How does a binder grip a helical surface where small nonpolar side chains sit beside acidic ones? Nonpolar groups gain from being buried, whereas a carboxylate gives up its water only at a cost. That was the problem posed by this site on a MoaD/ThiS family protein from Actinomycetes. The effects on binding described here were predicted by a model, as were the structures, and none should be taken as a laboratory result.

The target had this sequence: MADPHSISVRYFAAAADVSGCRSEVVAISPDNTLAELVAVLVGRYGPEMERVLSVSAFLVGDELTRDVSRASGSAVDILPPFAGG

The starting binder was a nanobody: EVQLVESGGGQVETGGSLRLSCQASGSLSSLNVVAWFRQRPGKEREFVATILISKGRPTYGSSVKGRFTISRDNAKSTVYLQMNSLKPEDTAVYYCYALRGLPSSWGQGTQVTVSS

Residues were numbered sequentially along each chain, without an antibody scheme. Each step made substitutions in the template, meaning the best binder up to that point.

The first step was L99M, in CDR3, where the leucine lay against the target's A35 and V38. Predicted affinity was essentially unchanged, and leucine stayed. Methionine reached the same residues, which suggested that a flexible nonpolar chain of similar size could cover this helical patch about equally well.

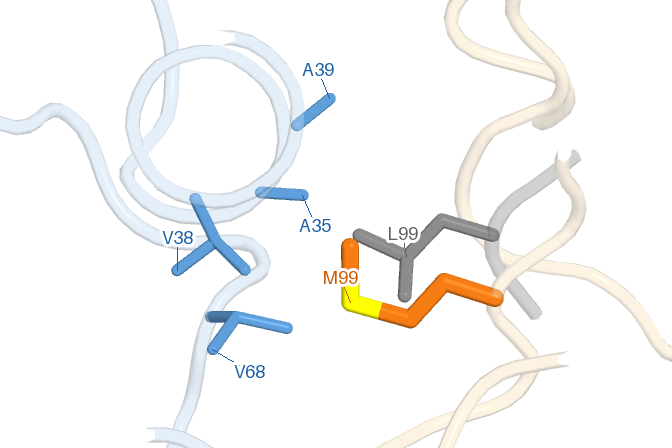
L99M near the target's A35, V38, A39 and V68, with the old side chain gray, the new one orange and target residues blue. These views use one predicted model apiece and draw its polar contacts as dashes; the text goes by what most predictions agree on, which may be fewer bonds.

Next came L102H, also in CDR3, replacing a leucine that touched the target's V38, E50, L53 and S54. This variant scored below the template. It could not be placed reliably on the target, so any reason was tentative, but a polar imidazole may have been a poor partner for valine and leucine.

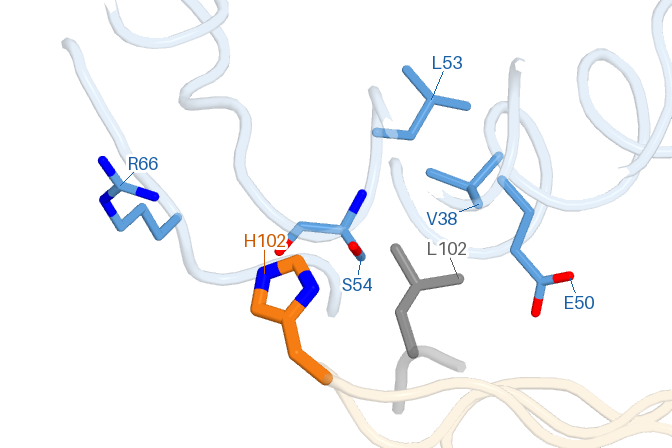
L102H with the target's V38, E50, L53, S54 and R66.

V33Y and S104H were then made together. The CDR1 valine had rested on the target's A35 and E36, while the CDR3 serine hydrogen-bonded to its E50. Predicted affinity fell, and the binding geometry was uncertain. Either ring might have crowded a space suited to a small residue, though their effects could not be separated.

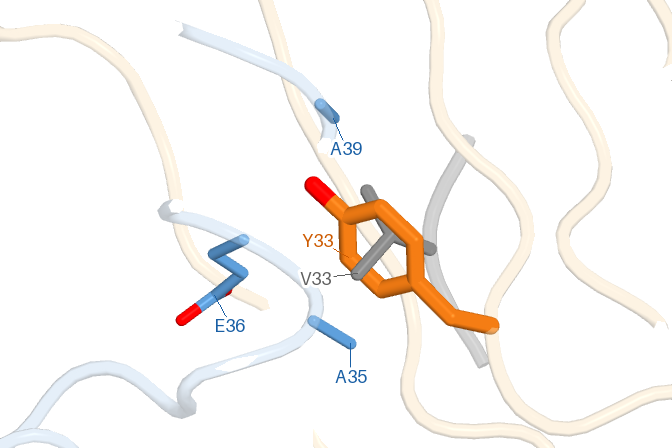
V33Y with the target's A35, E36 and A39.

L99N put an amide where leucine covered the target's A35 and V38. The predicted affinity was lower, and no dependable picture of the complex emerged. Since methionine had been tolerated, the likely trouble was a shorter, polar side chain facing methyl groups that offered no hydrogen bonds.

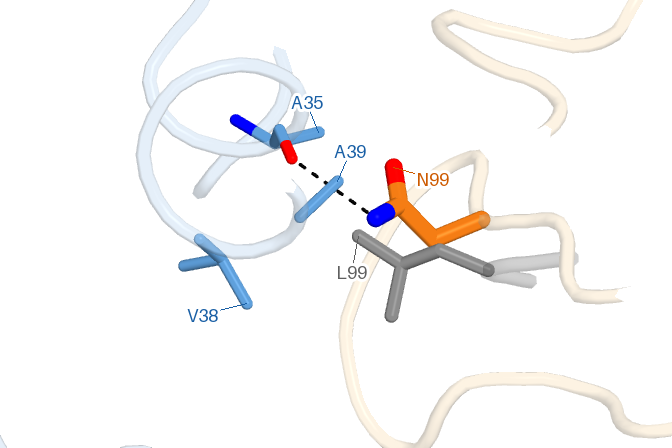
L99N with the target's A35, V38 and A39.

In CDR2, T59H replaced a threonine that hydrogen-bonded to the target's N32. The variant scored level with the template and was not adopted. Histidine only grazed the target's A27 and V40, so the original hydrogen bond appeared dispensable in this setting.

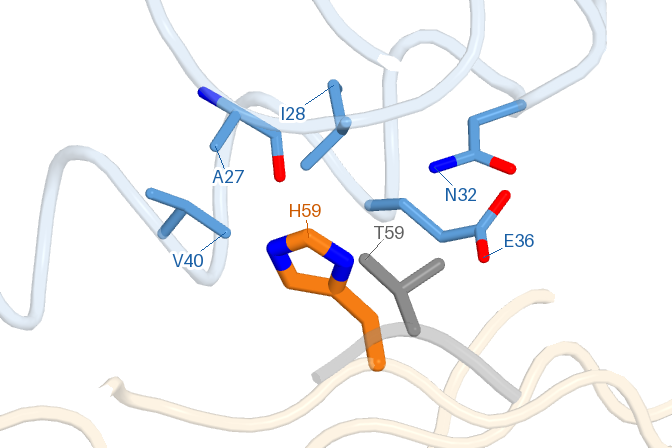
T59H with the target's A27, I28, N32, E36 and V40.

The following step paired N32D in CDR1 with L52N in CDR2. The binder's N32 had touched the target's A35, and its L52 had lain across T33 and E36. Predicted affinity hardly moved, leaving the template as it was. Aspartate kept the A35 contact, and the new asparagine hydrogen-bonded to T33, perhaps making up for the packing lost with leucine.

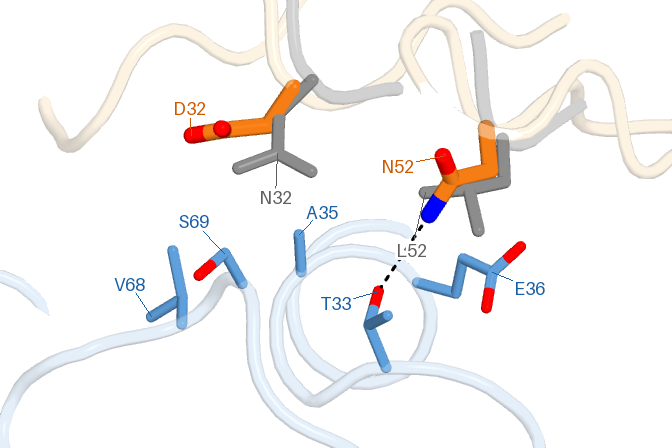
N32D and L52N with the target's T33, A35, E36, V68 and S69.

R57Y replaced the CDR2 arginine that hydrogen-bonded to the backbone of the target's D31. Predicted affinity fell. With no trustworthy placement of the variant, the cause remained a guess: tyrosine lacked the flexible reach and positive charge that probably suited this acidic neighborhood.

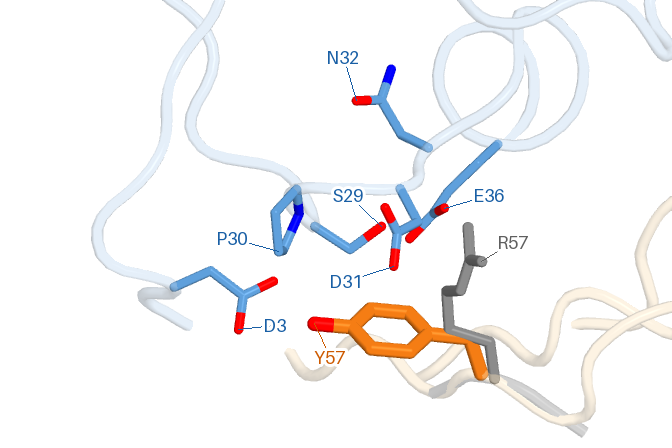
R57Y with the target's D3, S29, P30, D31, N32 and E36.

L52N then returned, this time with T50V, also in CDR2. The threonine had only brushed the target's E36 and A39, while the leucine lay on T33 and E36. The pair scored far above the template and was carried forward. Valine settled against A39, and asparagine both touched and hydrogen-bonded to E36. Exchanging threonine's hydroxyl for a methyl plausibly gave the alanine a better nonpolar partner, while the amide served the glutamate. This step alone could not divide the credit.

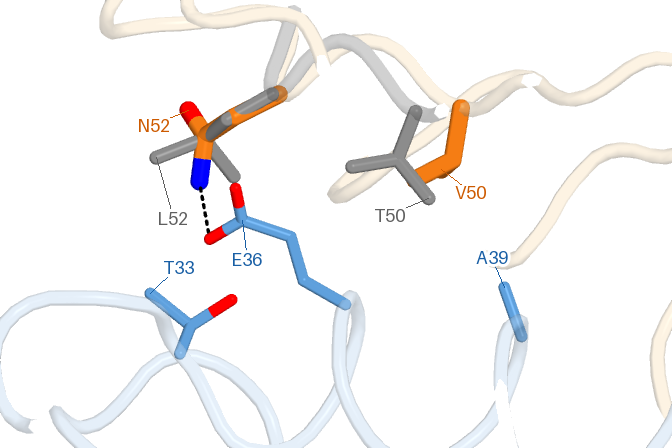
L52N and T50V with the target's T33, E36 and A39.

On that template came P58A and Y97W. The CDR2 proline had made no lasting contact, and the CDR3 tyrosine had leaned on the target's A39. Predicted affinity rose sharply, and both substitutions were kept. Tryptophan spanned the target's V38 and A39 and hydrogen-bonded to E50, against which the binder's framework W106 now also rested. An indole, with its broad face and NH donor, seemed well matched to nonpolar residues beside a carboxylate. A58 stayed out of contact, but could have contributed through loop shape.

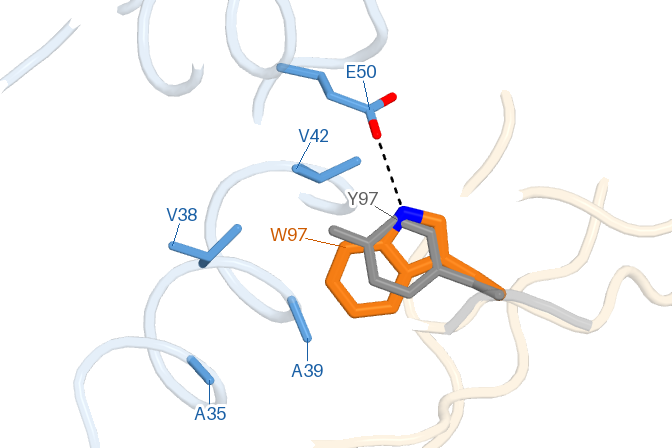
Y97W with the target's A35, V38, A39, V42 and E50.

V50S and L102N followed. The valine was by now against the target's E36 and A39, and the leucine against L53 and S54. This combination scored below the template. Serine held no stable contact, and the binder's N32 lost its contact with the target's S69. N102 touched S54 and hydrogen-bonded to its backbone, but left L53. The new bond apparently did not repay the nonpolar contact lost across the two positions.

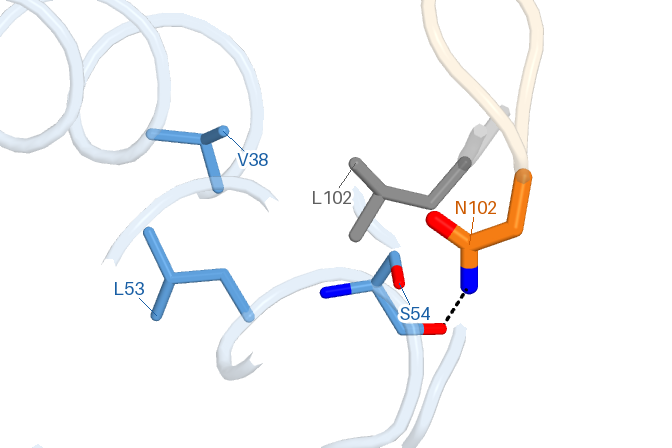
L102N with the target's V38, L53 and S54.

T59S removed a methyl from a threonine that, in this template, only skimmed the target's I28, N32 and E36. Predicted affinity was lower. Yet both the serine and the binder's R57 gained hydrogen bonds to the target's N32. The contacts did not explain the loss, and extra hydrogen bonds were evidently no guarantee of a better design.

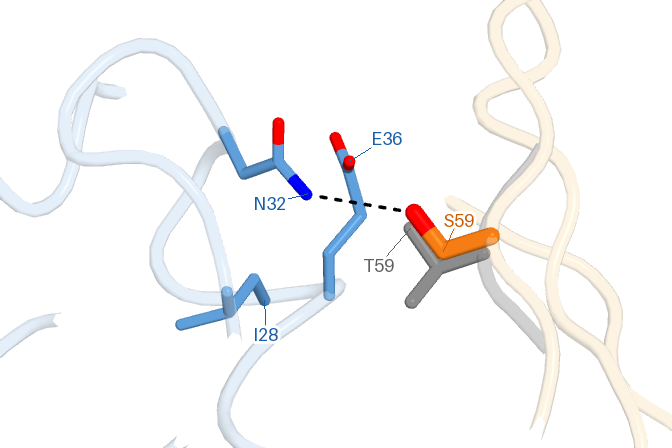
T59S with the target's I28, N32 and E36.

W97V with L102W moved a tryptophan along CDR3. W97 had covered the target's V38 and A39 and bonded to E50, while L102 touched L53 and S54. Predicted affinity fell steeply. W102 spread over the target's V38, E50, L53 and S54, but V97 made no lasting contact, and the binder's W106 lost both its packing and its hydrogen bond with E50. The indole probably mattered at position 97 in particular, although a penalty from W102 could not be excluded.

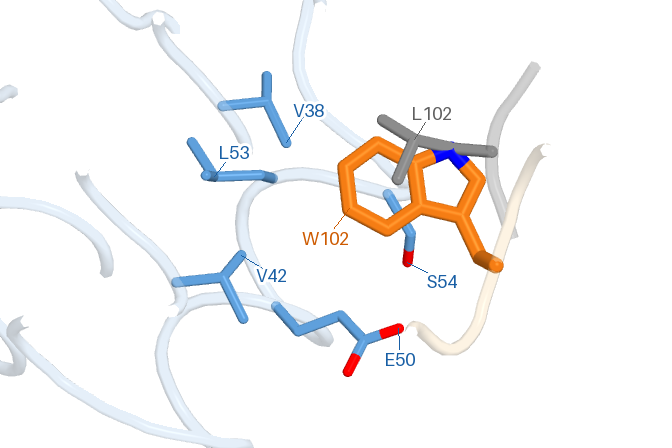
L102W with the target's V38, V42, E50, L53 and S54.

V50T restored the starting threonine in place of the valine that sat against the target's E36 and A39. It scored far below the template. Threonine made only glancing contact with A39, and the binder's W106 no longer rested on the target's E50. Because valine and threonine have nearly the same shape, this single substitution pointed to polarity: a hydroxyl was probably costly to bury here, in keeping with the serine variant.

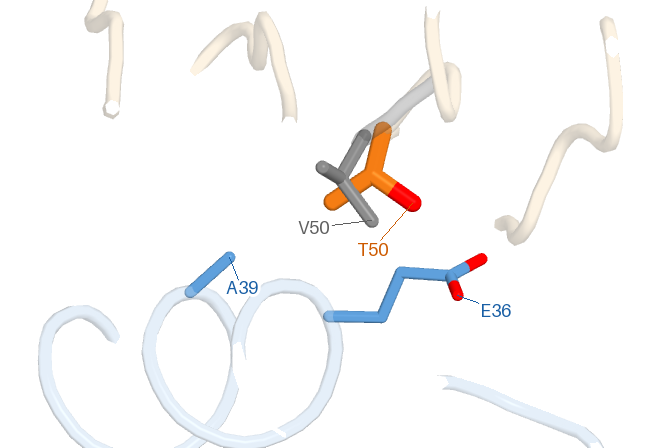
V50T with the target's E36 and A39.

N52G removed the side chain that lay against the target's E36. Predicted affinity was much lower. Glycine scarcely reached the glutamate, the binder's R57 lost its salt bridge to it, and W106 lost its packing against the target's E50. Asparagine may have helped organize the contacts around E36, or glycine may have loosened the loop. The result argued for a side chain here, without showing that asparagine was better than leucine.

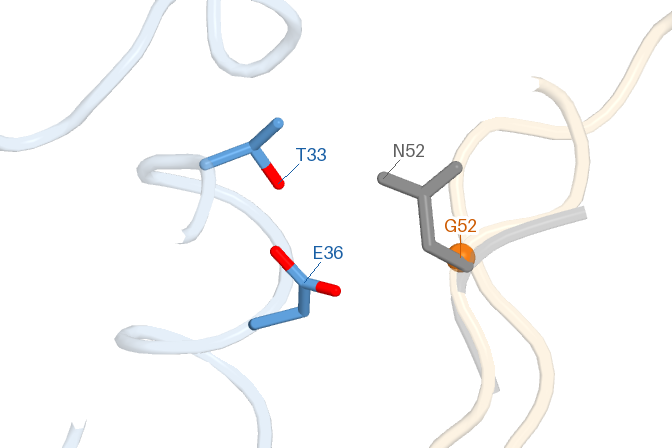
N52G with the target's T33 and E36.

P103R changed a CDR3 proline that had no sustained contact with the target. Predicted affinity rose, and this variant became the template. The arginine made no lasting contact either, but neighboring L102 left the target's L53 and gained R66 and V68, while the binder's N32 shifted from the target's S69 to V68. The benefit was probably indirect, with the loop settling differently once free of proline's ring.

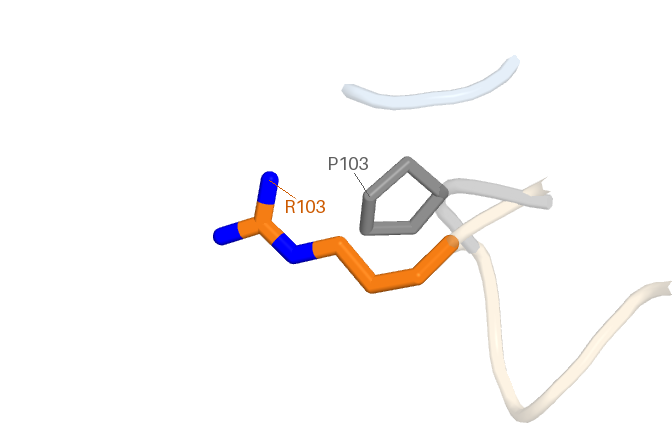
P103R, with no target residue near enough to be drawn.

L99N was tried again in this background, where leucine still covered the target's A35 and V38. It scored below the template. Asparagine only brushed the target's A35 and V68, the binder's N32 lost V68, and L102 lost both F58 and V68. Nonpolar bulk at position 99 thus seemed to support the neighboring contacts as well as its own.

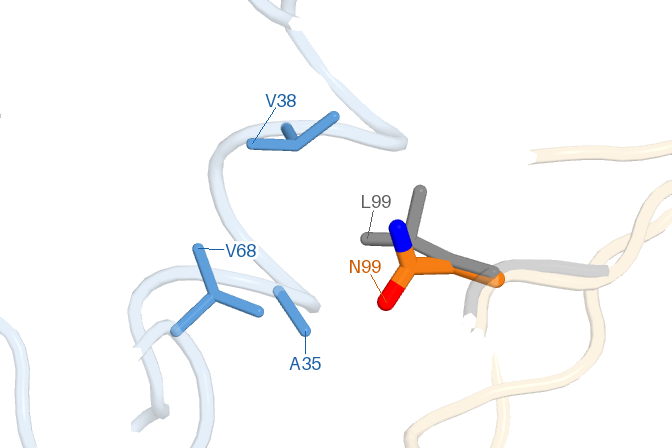
L99N with the target's A35, V38 and V68.

The best design overall carried T50V, L52N, P58A, Y97W and P103R. Its predicted affinity was far higher than that of the starting nanobody, and its interface was modelled with confidence.

Its sequence was: EVQLVESGGGQVETGGSLRLSCQASGSLSSLNVVAWFRQRPGKEREFVAVINISKGRATYGSSVKGRFTISRDNAKSTVYLQMNSLKPEDTAVYYCWALRGLRSSWGQGTQVTVSS

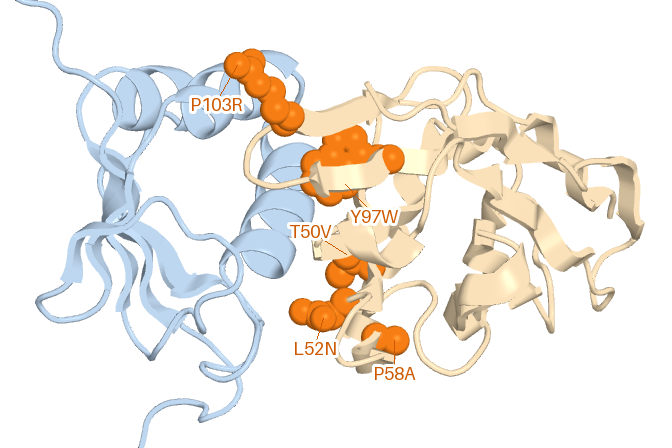
The whole final complex, with the target pale blue, the binder pale orange and side chains that differ from the start as orange spheres.

What, then, did this target want? The predictions favored nonpolar cover for its A35, V38 and A39, supplied by valine at binder position 50, tryptophan at 97 and leucine or methionine at 99. The binder's V33 and its framework F37 and F47 lay along the same helix, though none was tested alone. Beside that patch, the favored design gave the glutamates polar partners: the binder's N52 and R57 for the target's E36, and W97, S104 and W106 for its E50. Leucine remained the preferred residue at binder position 102, reaching the target's S54, F58, R66 and V68, with arginine favored over proline next door at 103.

The predictions disfavored a hydroxyl at binder position 50, glycine at 52, tyrosine at 57, serine at 59, asparagine at 99 and histidine at 102. They also went against moving the tryptophan from 97 to 102, and against placing rings at 33 and 104 together. Above all, they favored keeping the helix's nonpolar patch covered while leaving hydrogen-bond donors within reach of the carboxylates on either side.